# Side-chain swaps in a minibinder for cyanate hydratase

The target is cyanate hydratase from Actinomycetota.

Target sequence: MDKMRAMELVLEAKSMKGLTFSEIAEAVDRHTVWTTSALLGQQQMSMTEADAVVDLLGLDMDVARALQAPADKGSLDGPVPTDPLIHRFHEIVQVYGTTLRSVIQEEFGDGLMSSTDFRIDVERIADPAGDRVRVILDGRFEPYRKW

Starting binder: GFLIVEERIEKLKDGIEPPVAAPYDPERNEFLFLLIYMKGNRITIYLELQKGKLEQDEERLDRFVKEVIDEIEN

This is the structural model for those sequences.
């Protein structure tokens, strides 16, 4: 069973049971964003984590095996997303990607933000004028090695 | 396009506050609040999209910066 099919079964079972991603993350004992990423096929779960998911959702071992497979990072159908919320993030990178690169490279030099020591948080900020969404990207700087 | 708070970015690199941008998009009447916190070998980027007019950007940006710094210190 591939990760796409496993994702479909997971999302269907989640909907039928009325569970949130946060509740699944609690059962897995992992951060909500990481767990959501894994359920969408973009992370590799351990056996313990995958077992917790299928036990909670009433799914079989084929799903648990798919959750344990290495992920192919990148899940969007095309280079420019059409979903309005996702497109907002694409737009931020399109407009400010070079600014982010310039500021970071001036401080750290030639390198990347780590793809392996990296996390994302999403926070709801209470506000009398309407709650705000804050997105936090946190990662290690990895300098390119000279060779 | 976006303009305005690049002076805050350059000033904040001097170590008093992290680099901060609050570019304004006049077509959407929106600011993107962007703060880059750098400590040791880690980079933390804070993002918020905000509705507002250009003349309100400094007070809102200062509040955003204070909220994030408080979160970092706790």
């Amino acid at each position: 069973m591939d990760k796409m099919r496993a994702m479909e079964l997971v999302l269907e079972a989640k909907s039928m049971k009325g569970l949130t991603f946060s509740e699944i993350a609690e059962a897995v004992d992992r951060h909500t964003v990481w767990t959501t990423s894994a359920l969408l096929g973009q992370q590799q779960m351990s056996m313990t984590e995958a077992d917790a998911v299928v036990d909670l959702l009433g799914l079989d071992m084929d799903v648990a095996r798919a959750l344990q497979a290495p992920a192919d990072k990148g899940s969007l159908d095309g280079p420019v997303p059409t979903d309005p919320l996702i497109h907002r993030f694409h737009e931020i990178v399109q407009v400010y990607g070079t600014t982010l690169r310039s500021v970071i490279q001036e401080e750290f030099g030639d390198g990347l933000m780590s793809s392996t020591d990296f996390r994302i948080d999403v926070e709801r900020i209470a506000d009398p004028a309407g709650d705000r969404v804050r997105v936090i990207l946190d990662g290690r700087f990895e300098p390119y090695r000279k060779w | 396009g976006f303009l305005i708070v690049e002076e805050r970015i350059e000033k904040l690199k001097d170590g008093i506050e992290p680099p901060v941008a609050a570019p304004y998009d006049p077509e959407r009447n929106e600011f993107l609040f962007l703060l880059i916190y750098m400590k040791g070998n880690r980079i933390t980027i804070y993002l918020e999209l905000q509705k507002g007019k250009l003349e309100q950007d400094e007070e809102r940006l200062d509040r955003f910066v204070k909220e994030v710094i408080d979160e970092i210190e706790n």

All structures and outcomes here are computed predictions, with no experimental measurement behind them.

## L34M + M38Q + L47G

Following L34M + M38Q + L47G, the binder is predicted to bind less tightly than its parent, the best design so far. Binder Met34 adds target Tyr96 to its Leu100 contact, but Gln38 loses target Glu107, retaining Phe108. Gly47 preserves the backbone hydrogen bond to target Val135, though glycine may destabilize the strand.

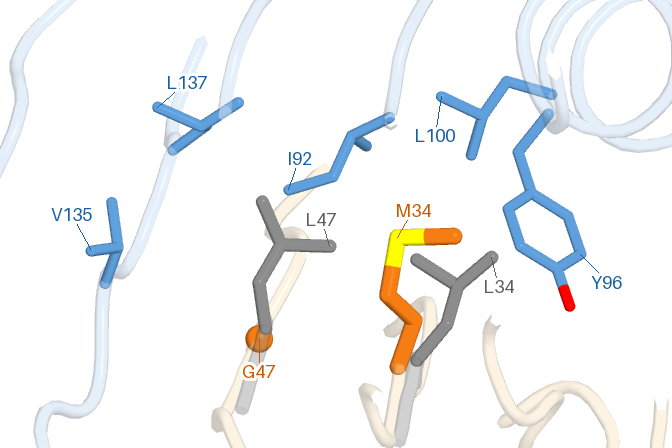
L47G and L34M near target Tyr96, Leu100 and Val135, with old side chains gray, new ones orange and target residues blue. Only one of the repeated predictions is pictured each time, with dashes for its possible hydrogen bonds; the text goes by what most predictions agree on, which may be fewer bonds.

## R42T + E67Q

Flagging R42T + E67Q: probably looser than the parent. Binder Arg42 forms salt bridges with target Asp117 and Asp138, which short, neutral threonine cannot replace. Gln67 trades bridges to target Arg132 and Arg134 for a hydrogen bond to Arg134. Lost charge pairing is the likely cost.

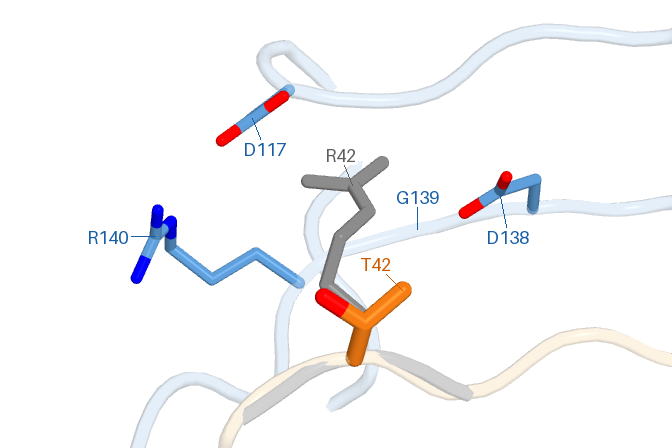
R42T beside target Asp117 and Asp138.

## N41D + L49Y + V68D

The N41D + L49Y + V68D variant is expected to be far less able to bind, and cannot be placed reliably. In the parent, binder Asn41 hydrogen-bonds to target Phe141 through the backbone, Leu49 meets target Arg88, and Val68 grazes target Arg134. Aspartate may unsettle the helix at 68, but no swap is isolated.

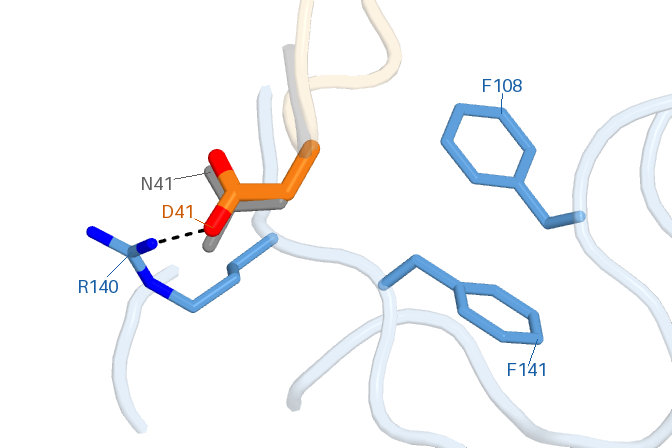
N41D near target Arg140 and Phe141.

## R42P + I45M

It seems from the prediction that R42P + I45M binds much less strongly, with no dependable docking. Proline removes the charge that pairs with target Asp117 and Asp138, and lacks the backbone NH a regular strand needs. Methionine replaces strand-favoring binder Ile45 against target Leu100, possibly adding to the damage.

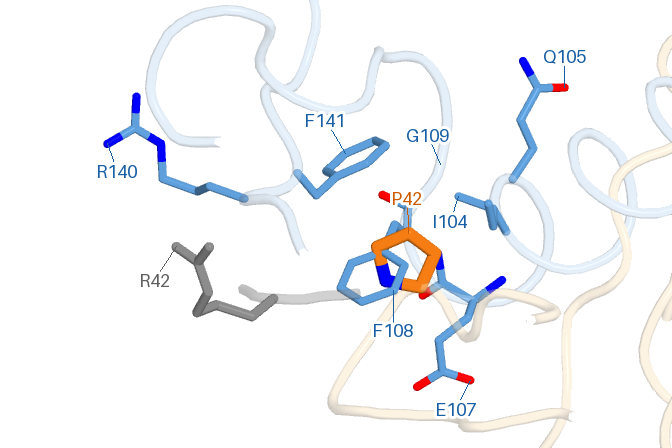
R42P overlaid on the parent's pose, near target Phe108, Arg140 and Phe141.

## G40L + F64W

According to the structural model, G40L + F64W sharply decreases binding and leaves the placement uncertain. Binder Gly40 sits in a loop skimming target Phe108, and may permit a turn that leucine resists. Tryptophan could also be too bulky where helical Phe64 rests against target Arg134.

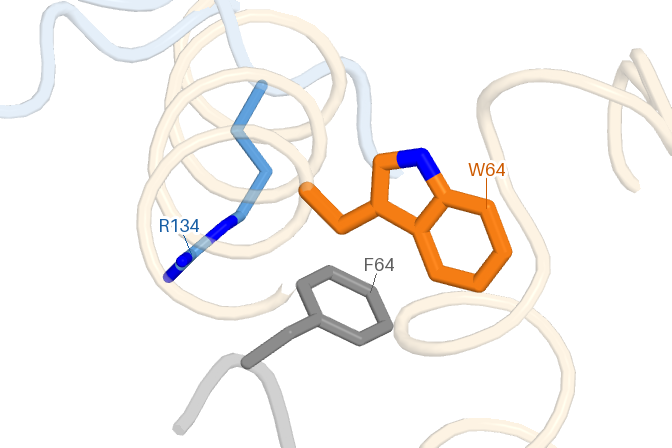
F64W overlaid on the parent's pose, beside target Arg134.

## P19M + M38Y + E48W

Following P19M + M38Y + E48W, the binder is expected to hold the target less tightly. Binder Met19 touches target Thr99 instead of Val103, and Tyr38 adds a hydrogen bond to target Glu107. Trp48 lies against target Arg132 and Arg134 without glutamate's salt bridges, and binder Glu67 loses its bridge to Arg134. These losses may outweigh the added contacts.

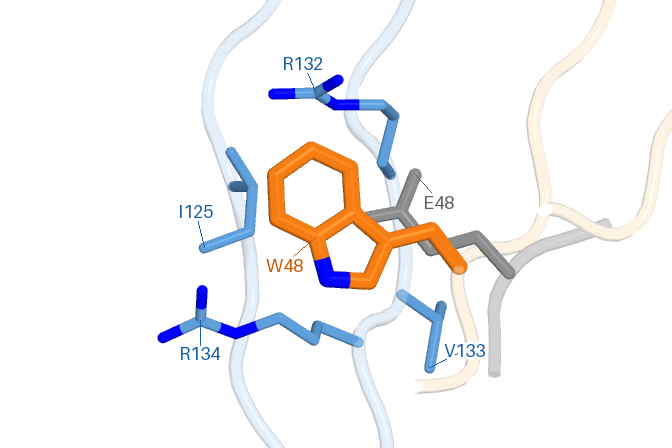
E48W beside target Arg132 and Arg134.

## K13R + L32K + R42K

Flagging K13R + L32K + R42K: probably far looser, with no trustworthy arrangement of the complex. The swaps at binder positions 13 and 42 conserve charge, and Lys13 has no steady target contact anyway. L32K is the likelier cause, putting a charge where leucine covers target Ile92 and Tyr96.

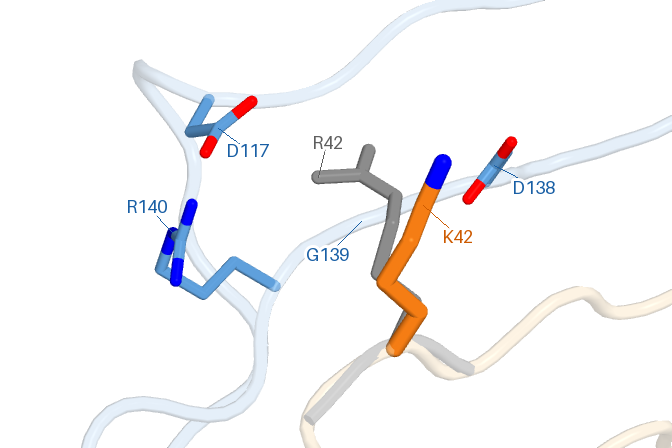
R42K near target Asp117 and Asp138.

## L34Q + E48M

The L34Q + E48M variant is predicted to be much less able to bind, and its position is unresolved. Binder Gln34 brings a polar amide to the site facing hydrophobic target Leu100, while Met48 removes the charge paired with target Arg132 and Arg134. Either could matter.

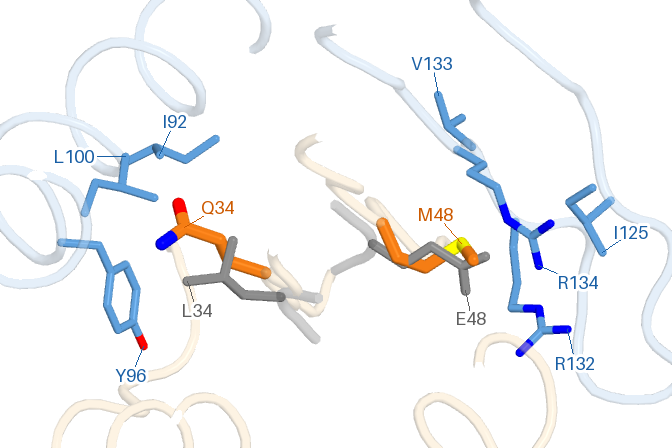
L34Q and E48M with target Leu100, Arg132 and Arg134.

## F2Y + E71W

It seems that F2Y + E71W binds less strongly in the model. Binder Tyr2 loses phenylalanine's contact with target Val95. Trp71 reaches target Ile136 and removes a possible repulsion with target Glu123, but gives up the salt bridge to target Arg134. Binder Glu67 also loses its bridge to target Arg132.

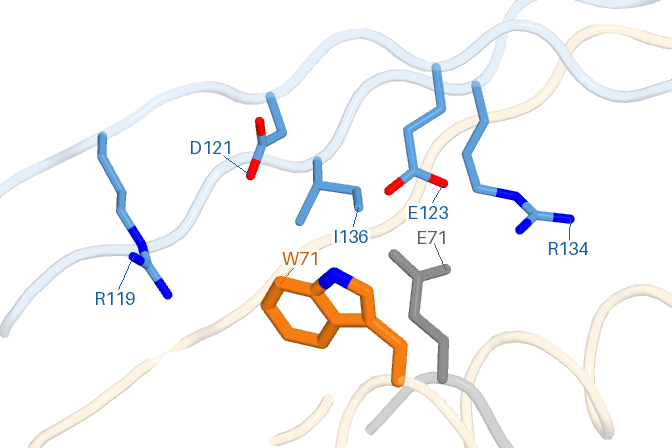
E71W near target Glu123, Arg134 and Ile136.

## E30D + L32R

According to the model, E30D + L32R greatly decreases binding, leaving no credible docking. Aspartate shortens the binder side chain that pairs with target Arg88. As with L32K, a charge replaces the leucine facing target Ile92 and Tyr96, which suggests this site needs a nonpolar residue.

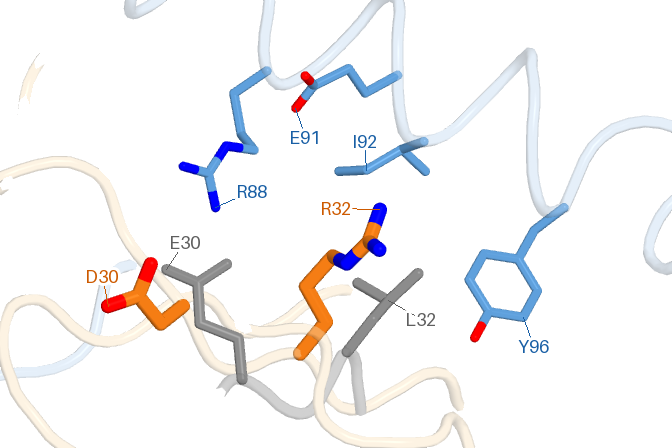
E30D and L32R near target Arg88, Ile92 and Tyr96.

## R28E + E48M

Following R28E + E48M, predicted binding is weaker, and the binder shifts on the target. Binder Glu28 loses arginine's salt bridge to target Glu91. Met48 still touches target Arg132 and Arg134 but cannot pair charges with them. Since E48M can dock here, L34Q probably contributes to the earlier, larger drop.

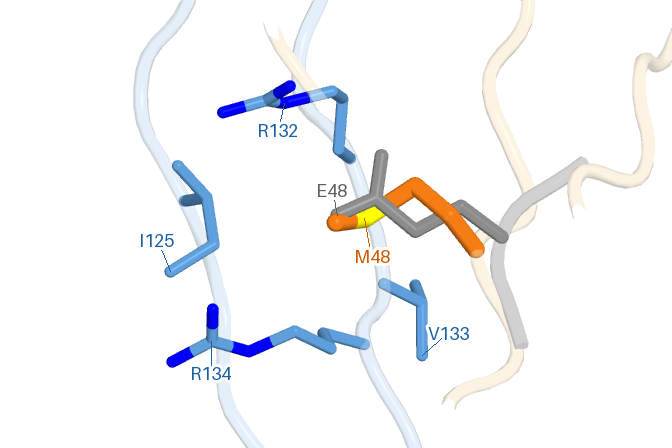
E48M beside target Arg132 and Arg134.

## P23V + M38I + L49F

Flagging P23V + M38I + L49F: probably tighter, and this variant becomes the parent. Binder Val23 keeps target Tyr96, Ile38 keeps target Glu107 and Phe108, and the larger Phe49 reaches target Ile92 as well as Arg88. Binder Ala21 and Leu34 now also meet Tyr96. Fuller hydrophobic coverage and strand-favoring side chains may both help, though no swap can be credited alone.

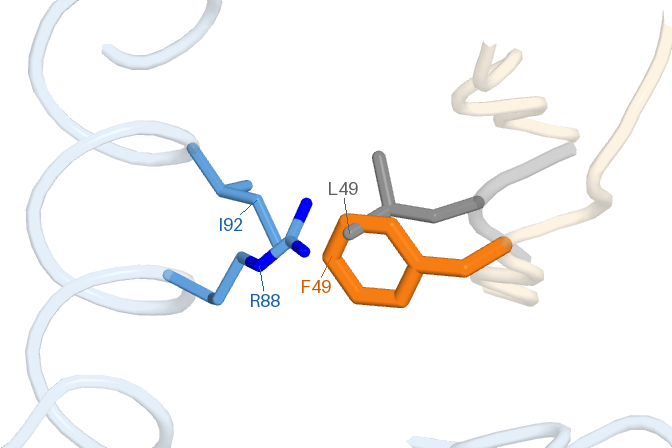
L49F beside target Arg88 and Ile92.

## A21Y + R28D

The A21Y + R28D variant is predicted to bind about as well as the parent, which is retained. Binder Tyr21 adds target Thr99 to its Tyr96 contact, while binder Leu32 loses Tyr96. Asp28 sheds both arginine's bridge to target Glu91 and its like-charge approach to target Arg88. Gains and losses may cancel.

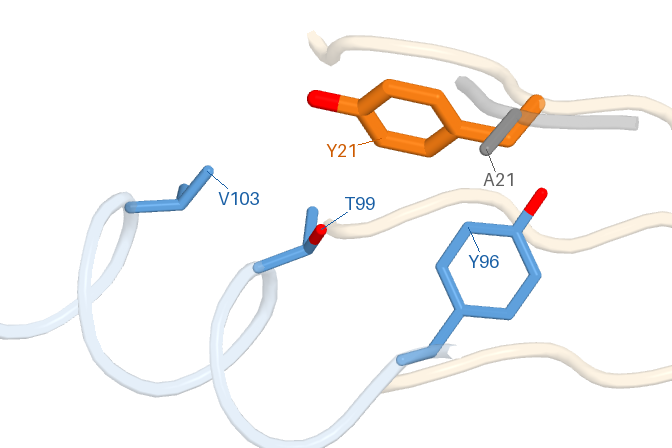
A21Y near target Tyr96 and Thr99.

## L47I + E48R

It seems from the model that L47I + E48R binds far less strongly. Binder Ile47 keeps its backbone hydrogen bond and adds side-chain contact with target Val135. Arg48, however, places a positive charge beside target Arg132 and Arg134, and binder Glu67 loses its bridge to Arg134. Turning attraction into repulsion is the likeliest explanation.

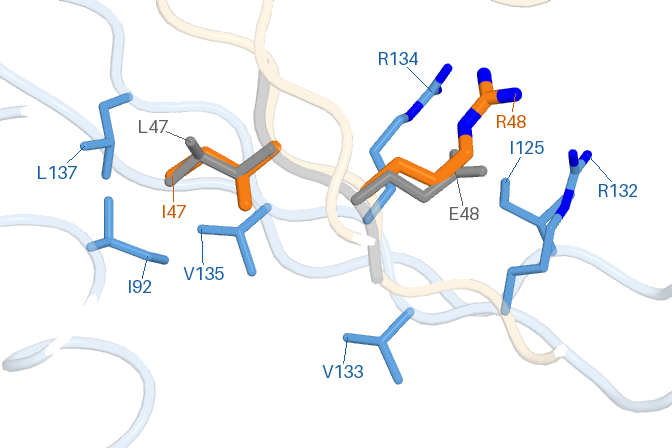
L47I and E48R with target Arg132, Arg134 and Val135.

## L34M + I36V

According to the structural model, L34M + I36V increases binding, and both swaps are carried forward. Binder Met34 retains target Tyr96 and Leu100, while the smaller Val36 only brushes target Leu100 and Val103. Binder Leu32 gains target Val95, and Val68 settles against target Arg134. These contacts do not clearly explain the gain. L34M also appears in the weaker first variant, so its companions probably matter.

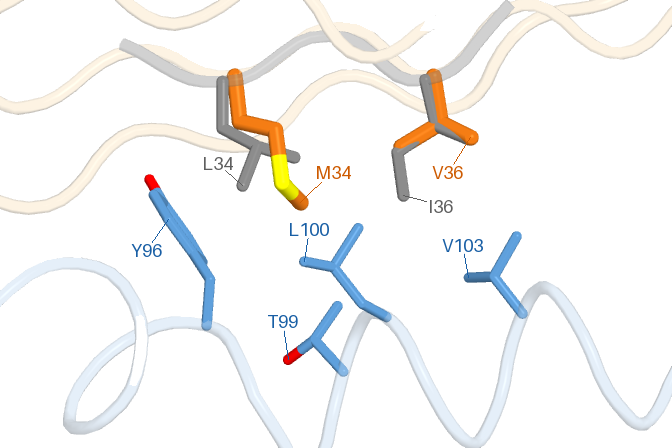
L34M and I36V near target Tyr96, Leu100 and Val103.

## F2L + I38W + I45G

Following F2L + I38W + I45G, the binder is predicted to bind far less tightly, with no reliable placement. Glycine removes the binder side chain resting on target Leu100 and Met113, probably leaving a cavity. Trp38 may crowd target Glu107 and Phe108, and Leu2 replaces the ring touching target Val95.

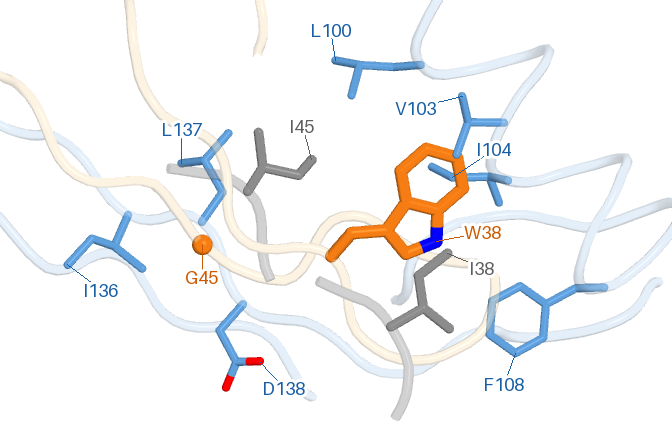
I38W and I45G overlaid on the parent's pose, near target Leu100, Phe108 and Leu137.

## The resulting design

The best design carries P23V + L34M + I36V + M38I + L49F. It is predicted to bind far better than the starting binder, with a confidently modelled interface.

Final binder: GFLIVEERIEKLKDGIEPPVAAVYDPERNEFLFMLVYIKGNRITIYLEFQKGKLEQDEERLDRFVKEVIDEIEN

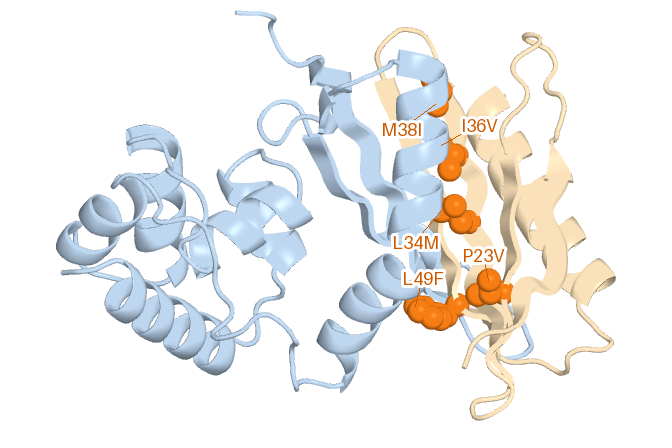
The whole final complex, with the target pale blue, the binder pale orange and changed side chains as orange spheres.

## What this target wants

The predictions favor a binder that pairs backbones with the target's strand, through binder Asn41, Ile43, Ile45 and Leu47 to target Phe141, Gly139, Leu137 and Val135. Alongside it, they favor nonpolar side chains over the target's helical face: binder Val23, Leu32, Met34 and Phe49 around Ile92, Val95, Tyr96 and Leu100, and binder Ile38, Ile43 and Ile45 around Leu100, Ile104, Phe108 and Met113.

They also favor complementary charges: binder Arg42 for target Asp117 and Asp138, Glu30 for target Arg88, and Glu48, Glu67 and Glu71 for the patch formed by target Arg132 and Arg134.

Every swap comes with others, so individual effects are inferred. With that caution, the predictions argue against charged or polar residues at binder positions 32 and 34, glycine or proline in the pairing strand, and removing or, especially, reversing the negative charge at 48.